The site on YtrA, an HTH-type transcriptional repressor from Lysinibacillus, posed a problem of mixed chemistry. Methionines, prolines and isoleucines lay among charged and amide side chains, so a binder had to cover greasy surface without leaving polar groups buried and unpaired. Every structure and binding change described here was predicted by computation, and none was measured.

The target sequence: MLPIQIDTNSPLLLYMQVGNQLIEQIAKGHIQDNEMLPSIRNMAQDIGINIHTVSKSYRELEKKAIIKMENRLKATVIARSNRRLDETQLHHLELSIKNMIMEAYVMGYSKKQIKQYITKVLDQVQ

The starting nanobody: EVQLVESGGGVVQPGGSLRLSCVASRIIYRLSVMAWYRQTPGNQRDWLATIDNDDDTGYADSVKGRFTVSRDNAKNTVYLQMNSLRPEDTALYYCRDYSGNYWGQGTLVTVSS

Modelled complex:
Amino acid sequence: MLPIQIDTNSPLLLYMQVGNQLIEQIAKGHIQDNEMLPSIRNMAQDIGINIHTVSKSYRELEKKAIIKMENRLKATVIARSNRRLDETQLHHLELSIKNMIMEAYVMGYSKKQIKQYITKVLDQVQ
Amino acid sequence: EVQLVESGGGVVQPGGSLRLSCVASRIIYRLSVMAWYRQTPGNQRDWLATIDNDDDTGYADSVKGRFTVSRDNAKNTVYLQMNSLRPEDTALYYCRDYSGNYWGQGTLVTVSS
């Protein structure tokens, strides 16, 4: 199994947990451009979760132009250089980043701490 | 724990062929969705090919048409057939089992005249 861990105690829905961890593996280079992913069926079997949950995760990744589904069977990672930019999705992403930074500051993190953490996370990206 | 073991590497001339094999160190561990990668010194591993449990395959553009991934379930073995080898194919080749997230130590392929 790809290092995907399901936490049934988490407030995140299972399909979000799968999707977020796949994004992390792609961002770290553990899953690469054009790489074929396990099928929805194989992934669901390996993780031990409902096939419809994995299907929803893969559909959400496809909507974000992170993966491509060929004939609804073969999932492949879209090369970073080839990903389409949806202006609405980009706007929502930028707003989410802004809101998380503002919230962290209000919660008591210093500007320096926030910058250092963002840098630390970016160092994990391939 | 489980380790994957690659074999079949060696020295070959340009245009030559090699077949790599991948097995699990524990006989009872059944290989699942498998991928092949290669790595040159100072670089990250590059994905080459994947074979799923239904024998559907995918290939990187750099090897498509020259490399073929396959499996033999009776032998619990996954293969990478490499044809029309080029000097740029020189690398350390790894297999990966997605189900257990296991890797091998790699087998060296050298393509030189």

Numbering runs sequentially along each chain and follows no antibody scheme. All mutations were in the nanobody, and each round was made on, and compared with, the best design so far, called the template.

## Round 1: positions 33, 58 and 99

Val33→Phe, Gly58→Leu and Ser99→Tyr together hurt predicted binding. Val33 in CDR1 had rested against the target's Pro38 and Asn42, Gly58 in CDR2 had grazed its Met36, and Ser99 in CDR3 had hydrogen-bonded to its Asp46. The variant could not be placed reliably. Added bulk may have crowded the interface, but no single mutation could be blamed.

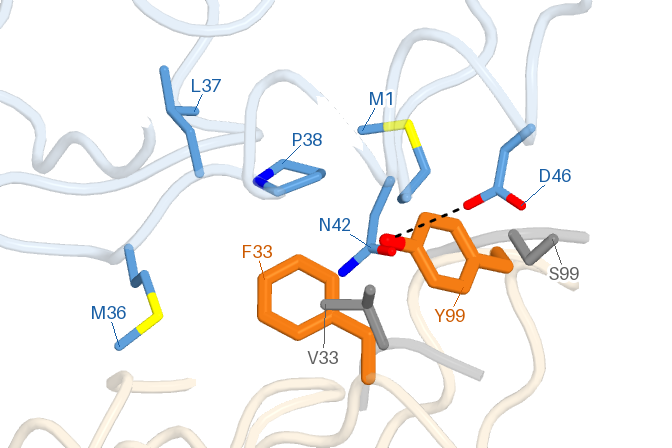
Val33→Phe and Ser99→Tyr near the target's Pro38, Asn42 and Asp46, with old side chains gray, new ones orange and target residues blue. Here and below, any dashes link polar atoms that lie close in one sampled model; the discussion ignores those that don't recur across predictions.

## Round 2: positions 33 and 98

Against the template, the variant with Val33→Thr and Tyr98→Trp ranked higher for predicted binding. Thr33 still touched the target's Pro38 and added a hydrogen bond to Asn42. In CDR3, Trp98 gave up tyrosine's hydrogen bond to the target's Glu35 but reached beyond Pro38 to Ile31 and Leu37. Broader hydrophobic coverage plausibly helped offset this and the loss of Ser99's hydrogen bond. Both mutations were carried forward.

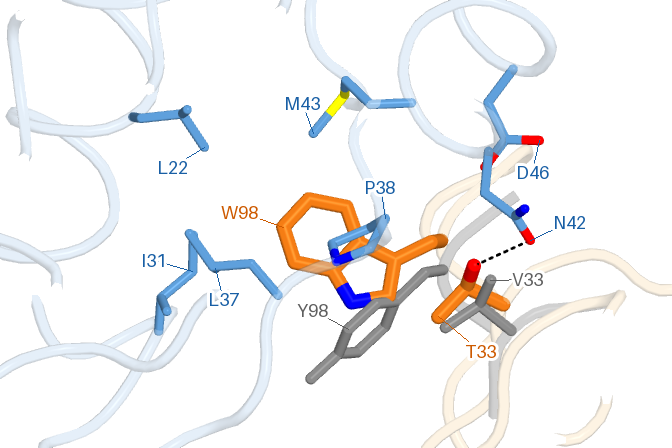
Tyr98→Trp and Val33→Thr beside the target's Ile31, Leu37, Pro38 and Asn42.

## Round 3: position 96

With Arg96→Ile, the nanobody was predicted to associate less readily than the template. This CDR3 arginine had hydrogen-bonded to the backbone of the target's His30, whereas isoleucine, shorter and nonpolar, found no lasting partner. The nanobody's Asn53 also lost its backbone bond to the target's Asn42. Polar contacts gained by its Asp54 and Ser99 apparently did not compensate.

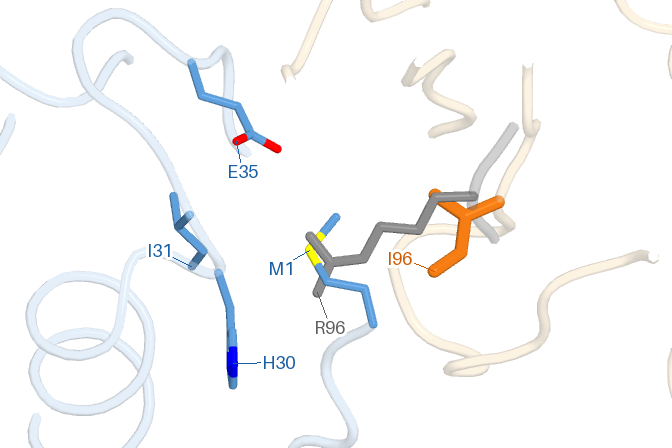
Arg96→Ile near the target's His30 and Glu35.

## Round 4: positions 54 and 58

With Asp54→Tyr and Gly58→Leu in CDR2, recognition of the target was expected to deteriorate sharply. Asp54 had hydrogen-bonded to the target's Asn42, and Gly58 had lain lightly against Met36 and Lys74. No dependable binding geometry emerged. Leu58 had also featured in round 1, which made it a suspect, though removing the aspartate could have mattered too.

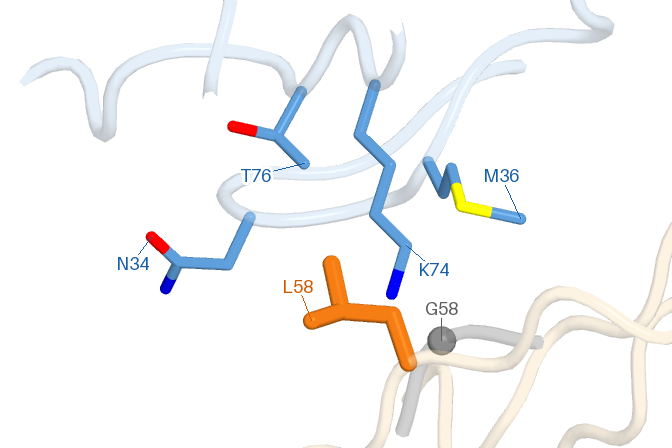
Gly58→Leu near the target's Met36 and Lys74.

## Round 5: position 52

The verdict on Asp52→Met was that modelled binding deteriorated. This CDR2 aspartate had only brushed the target's Met36, Ser39 and Asn42, and methionine lay against all of them and Pro38. New hydrogen bonds appeared elsewhere, but the nanobody's Thr50 left the target's Met36, and its Asn53 lost the backbone bond to Asn42. The extra contact may have come at the cost of unseating the loop.

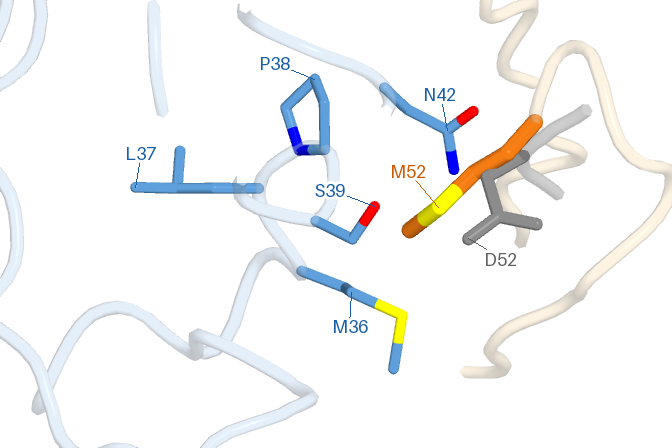
Asp52→Met among the target's Met36, Pro38, Ser39 and Asn42.

## Round 6: positions 56 and 101

Asp56→Asn and Asn101→Asp helped predicted binding. Position 56 in CDR2 skimmed the target's Met36 before and after. Asp101 in CDR3 kept the packing and backbone hydrogen bond to the target's Met1 but let go of Leu2. The nanobody's Asp54 gained a salt bridge to the target's Arg41, so the benefit may have been indirect. Both mutations entered the template.

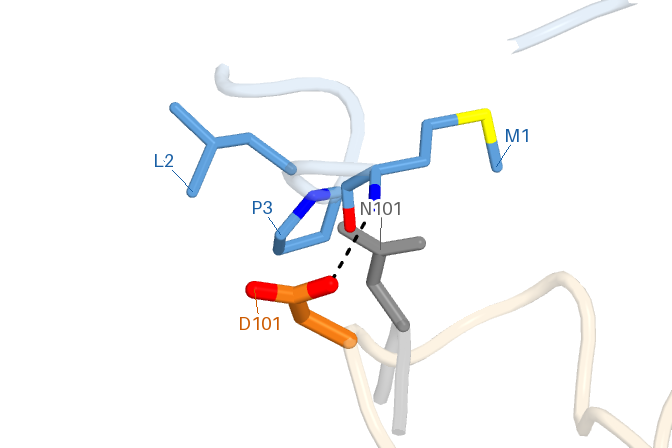
Asn101→Asp beside the target's Met1, Leu2 and Pro3.

## Round 7: positions 32, 53 and 98

The variant carrying Ser32→Lys, Asn53→His and Trp98→Tyr ranked below the template for predicted binding. Lys32 in CDR1 turned a glancing contact with the target's Asp46 into a salt bridge, and His53 still hydrogen-bonded to Asn42, though no longer through the backbone. Tyr98 bonded to the target's Glu35 and kept Pro38, but abandoned Met1, Leu22, Ile31 and Leu37. That lost hydrophobic coverage seemed the likeliest cost.

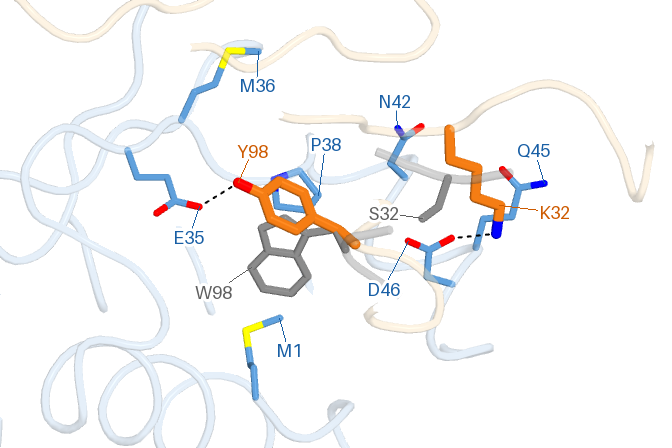
Trp98→Tyr and Ser32→Lys with the target's Glu35, Pro38 and Asp46.

## Round 8: positions 55, 99 and 100

With Asp55→Gly, Ser99→Tyr and Gly100→Pro, the nanobody was predicted to associate more readily than the template. Position 55 in CDR2 made no persistent contact either way. Ser99 had touched only the target's Asp46, whereas Tyr99 also covered Pro3, Ile4 and Ile47. Pro100 exchanged glycine's faint contact with the target's Met1 for packing against Pro3, and may have stiffened CDR3. Trp98 also gained a hydrogen bond to the target's Glu35. All three mutations were kept.

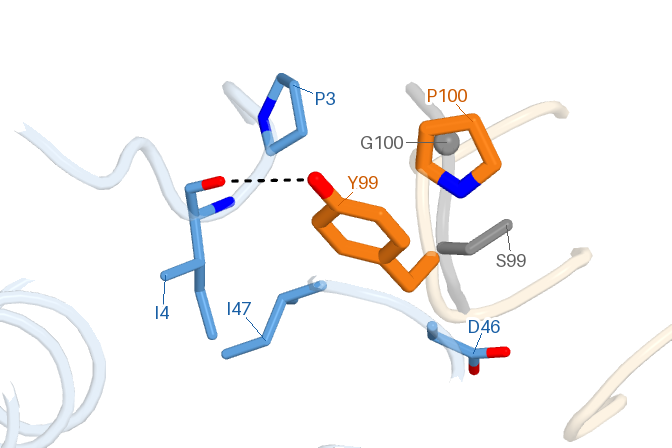
Ser99→Tyr and Gly100→Pro beside the target's Pro3, Ile4, Asp46 and Ile47.

## Round 9: position 99

With Tyr99→Lys, recognition was expected to deteriorate. Lysine stayed against the target's Asp46 but lost Pro3, Ile4 and Ile47, and Trp98's hydrogen bond to the target's Glu35 disappeared. Despite the nearby acid, this position seemed to need a broad ring more than a positive charge.

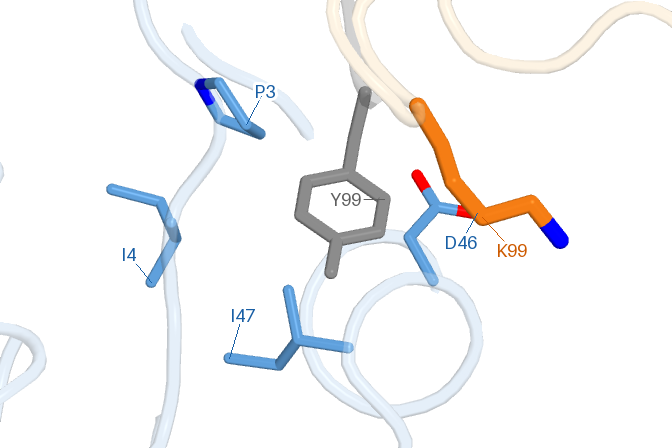
Tyr99→Lys with the target's Pro3, Ile4, Asp46 and Ile47.

## Round 10: positions 32, 50 and 56

For Ser32→Asp, Thr50→Asn and Asn56→Lys, the result was a steep fall in modelled binding. Ser32 had hydrogen-bonded to the target's Asp46. In CDR2, Thr50 had packed against the target's Met36 and bonded to its backbone, while Asn56 had only grazed it. The variant had no trustworthy docked arrangement. Repulsion between Asp32 and the target's Asp46 was plausible, as was a disturbed fit around Met36.

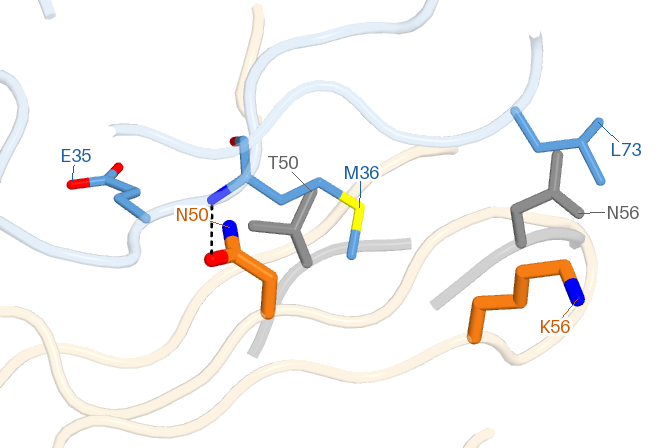
Thr50→Asn and Asn56→Lys near the target's Glu35, Met36 and Leu73.

## Round 11: positions 98 and 99

Trp98→Tyr and Tyr99→Arg badly hurt predicted binding. Tyr98 retained the target's Glu35 and Pro38 but lost Ile31, Leu37 and Met43. Arg99 formed a salt bridge with the target's Asp46 while uncovering Pro3, Ile4 and Ile47, and the framework's Tyr37 stopped packing against Glu35. The new ion pair was apparently a poor exchange for so much nonpolar contact.

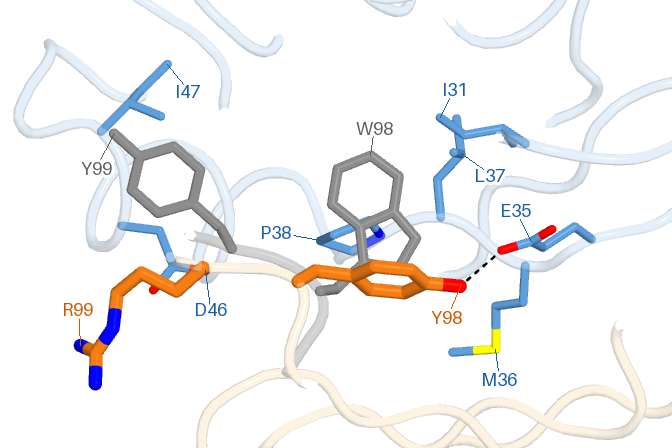
Trp98→Tyr and Tyr99→Arg with the target's Ile31, Pro38, Asp46 and Ile47.

## Round 12: position 29

Compared with the template, the Tyr29→Arg variant ranked higher for predicted binding. Neither side chain at this CDR1 position held a contact with the target. The nanobody's Asn53 stopped packing against the target's Asn42, and Trp98 lost its contacts with Glu35 and Leu37. The contacts therefore did not explain the gain. Arg29 was carried forward.

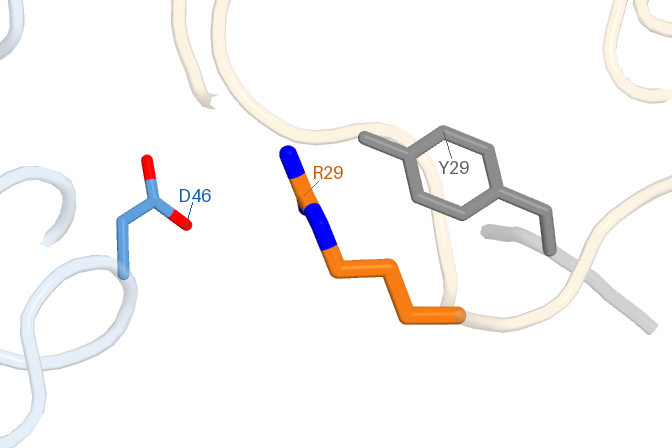
Tyr29→Arg, drawn with the target's Asp46.

## Round 13: positions 32 and 33

With Ser32→Arg and Thr33→Val, the nanobody was predicted to associate less readily than the template. Arg32 replaced serine's hydrogen bond to the target's Asp46 with a salt bridge and also bonded to Gln45. Val33 touched the target's Asn42 as well as Pro38, and Arg96 regained the His30 backbone. These richer contacts did not account for the decline, although desolvating a long, charged side chain can be costly.

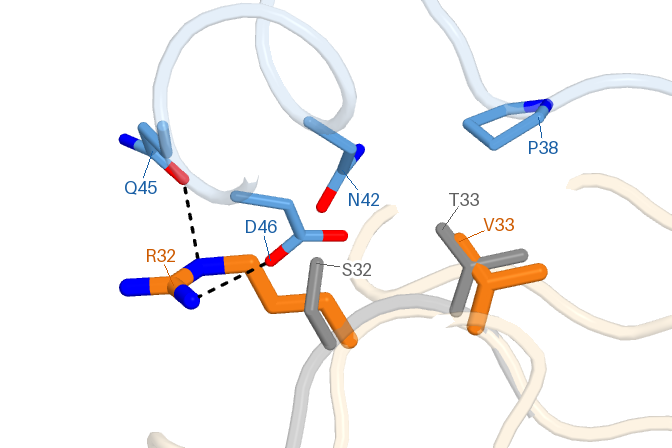
Ser32→Arg and Thr33→Val beside the target's Pro38, Asn42, Gln45 and Asp46.

## Round 14: positions 32, 99 and 101

With Ser32→Gly, Tyr99→Ser and Asp101→Asn, recognition was expected to deteriorate severely. Gly32 lost the hydrogen bond to the target's Asp46. Tyr99 had spanned the target's Leu2, Pro3, Ile4, Asp46 and Ile47 and bonded to the Ile4 backbone, but serine kept only Asp46. Asn101 added the target's Met1 to its Pro3 contact, probably little compensation for those losses.

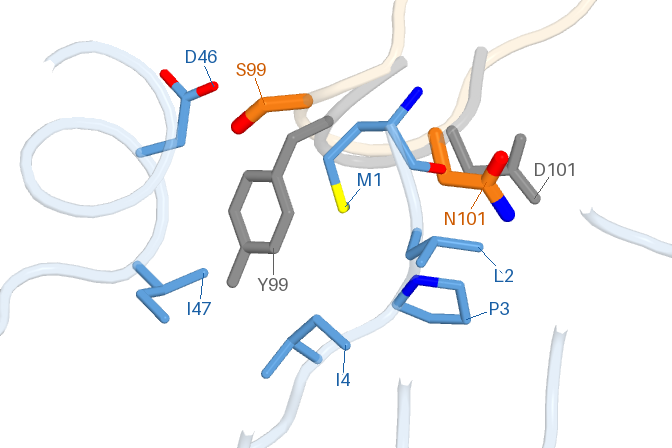
Tyr99→Ser and Asp101→Asn near the target's Met1, Pro3, Ile4 and Asp46.

## Round 15: positions 52 and 99

The upshot of Asp52→Asn and Tyr99→Phe was weaker modelled binding. Asn52 moved from the target's Met36 to Pro38, Ser39 and Asn42, bonding to the Ser39 backbone. Phe99 kept most of tyrosine's packing and reached the target's Pro38 and Met43, but lost Ile4 and its backbone hydrogen bond. Trp98 swapped the target's Met43 for Leu37. Either the missing hydroxyl or the shift at position 52 could have been responsible.

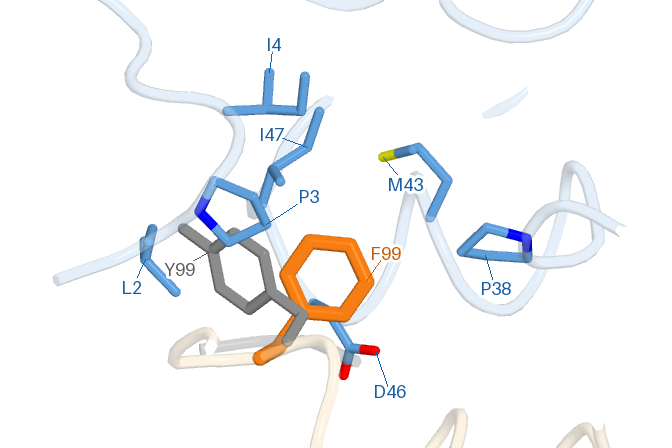
Tyr99→Phe among the target's Pro3, Ile4, Met43 and Ile47.

## Round 16: positions 53 and 58

Asn53→Pro and Gly58→Tyr greatly harmed predicted binding. Pro53 touched the target's Asn42 but lost the backbone hydrogen bond, consistent with proline's lack of an amide hydrogen. Tyr58 pressed against the target's Met36 and Lys74, which glycine had merely skimmed. Meanwhile the nanobody's Thr50 and Asp52 came off Met36, and the framework's Trp47 lost its backbone bond to the target's Gln32. The ring may have wedged the surfaces apart, though proline could also have distorted CDR2.

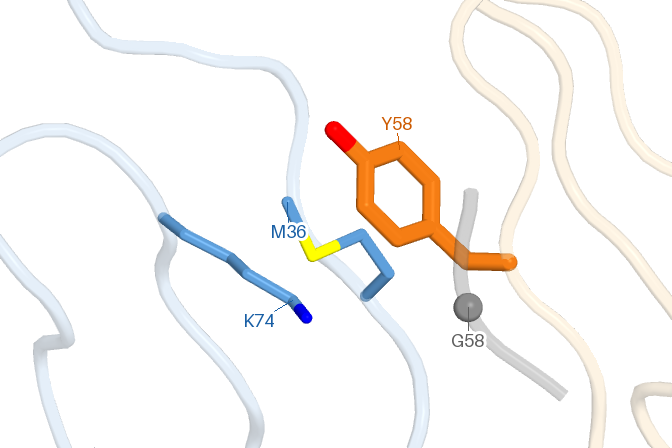
Gly58→Tyr beside the target's Met36 and Lys74.

## Round 17: position 99

The Tyr99→Ser variant ranked below the template for predicted binding. Serine again kept only the target's Asp46, losing Leu2, Pro3, Ile4 and Ile47 despite new contacts from the nanobody's Arg96 and Asp101. This isolated the tyrosine's value, and the smaller drop than in round 14 suggested that the other mutations there had added harm.

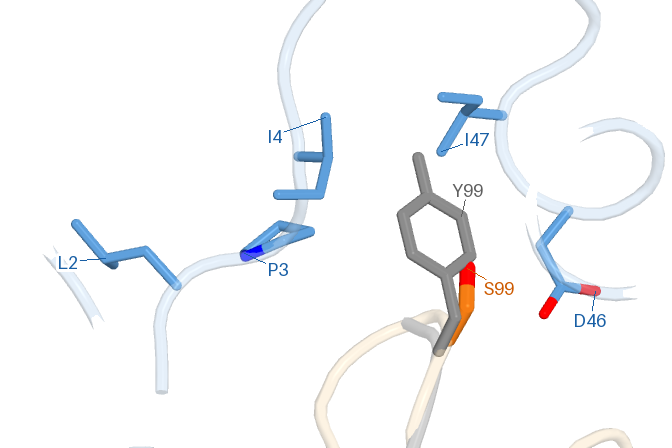
Tyr99→Ser with the target's Leu2, Pro3, Ile4, Asp46 and Ile47.

## The final design

The best design was the round 12 variant, which ranked far above the start for predicted binding and had a confidently modelled interface. It carried Tyr29→Arg, Val33→Thr, Asp55→Gly, Asp56→Asn, Tyr98→Trp, Ser99→Tyr, Gly100→Pro and Asn101→Asp.

Its sequence: EVQLVESGGGVVQPGGSLRLSCVASRIIRRLSTMAWYRQTPGNQRDWLATIDNDGNTGYADSVKGRFTVSRDNAKNTVYLQMNSLRPEDTALYYCRDWYPDYWGQGTLVTVSS

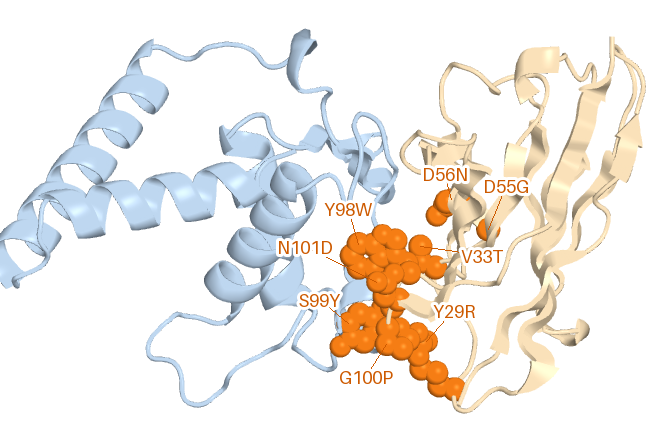
The whole final complex, with the target pale blue, the binder pale orange and side chains that differ from the start as orange spheres.

## What the target wanted

The predictions favored large aromatics in CDR3: Trp98 over the target's Pro3, Ile31, Pro38 and Met43, and Tyr99 across Leu2, Pro3, Ile4, Asp46 and Ile47, hydrogen-bonded to the Ile4 backbone. Around them, the preferred design used compact polar residues, with Ser32 at the target's Asp46, Thr33 at Pro38, and Thr50 and Asp52 at Met36. Its Asp54 and Arg96 formed salt bridges with the target's Arg41 and Glu35, and its Asn53 and Thr57 made backbone bonds to Asn42 and Lys74. The framework's Tyr37, Arg45 and Trp47, never mutated, held the target's stretch from Gln32 to Met36.

The predictions argued against serine or lysine at nanobody position 99, methionine at 52 and isoleucine at 96. Bulk at 58 and a charge at 32 also looked unfavorable, though both were tested only alongside other mutations. No variant that gave up aromatic coverage while gaining a salt bridge to the target's Asp46 was predicted to bind better.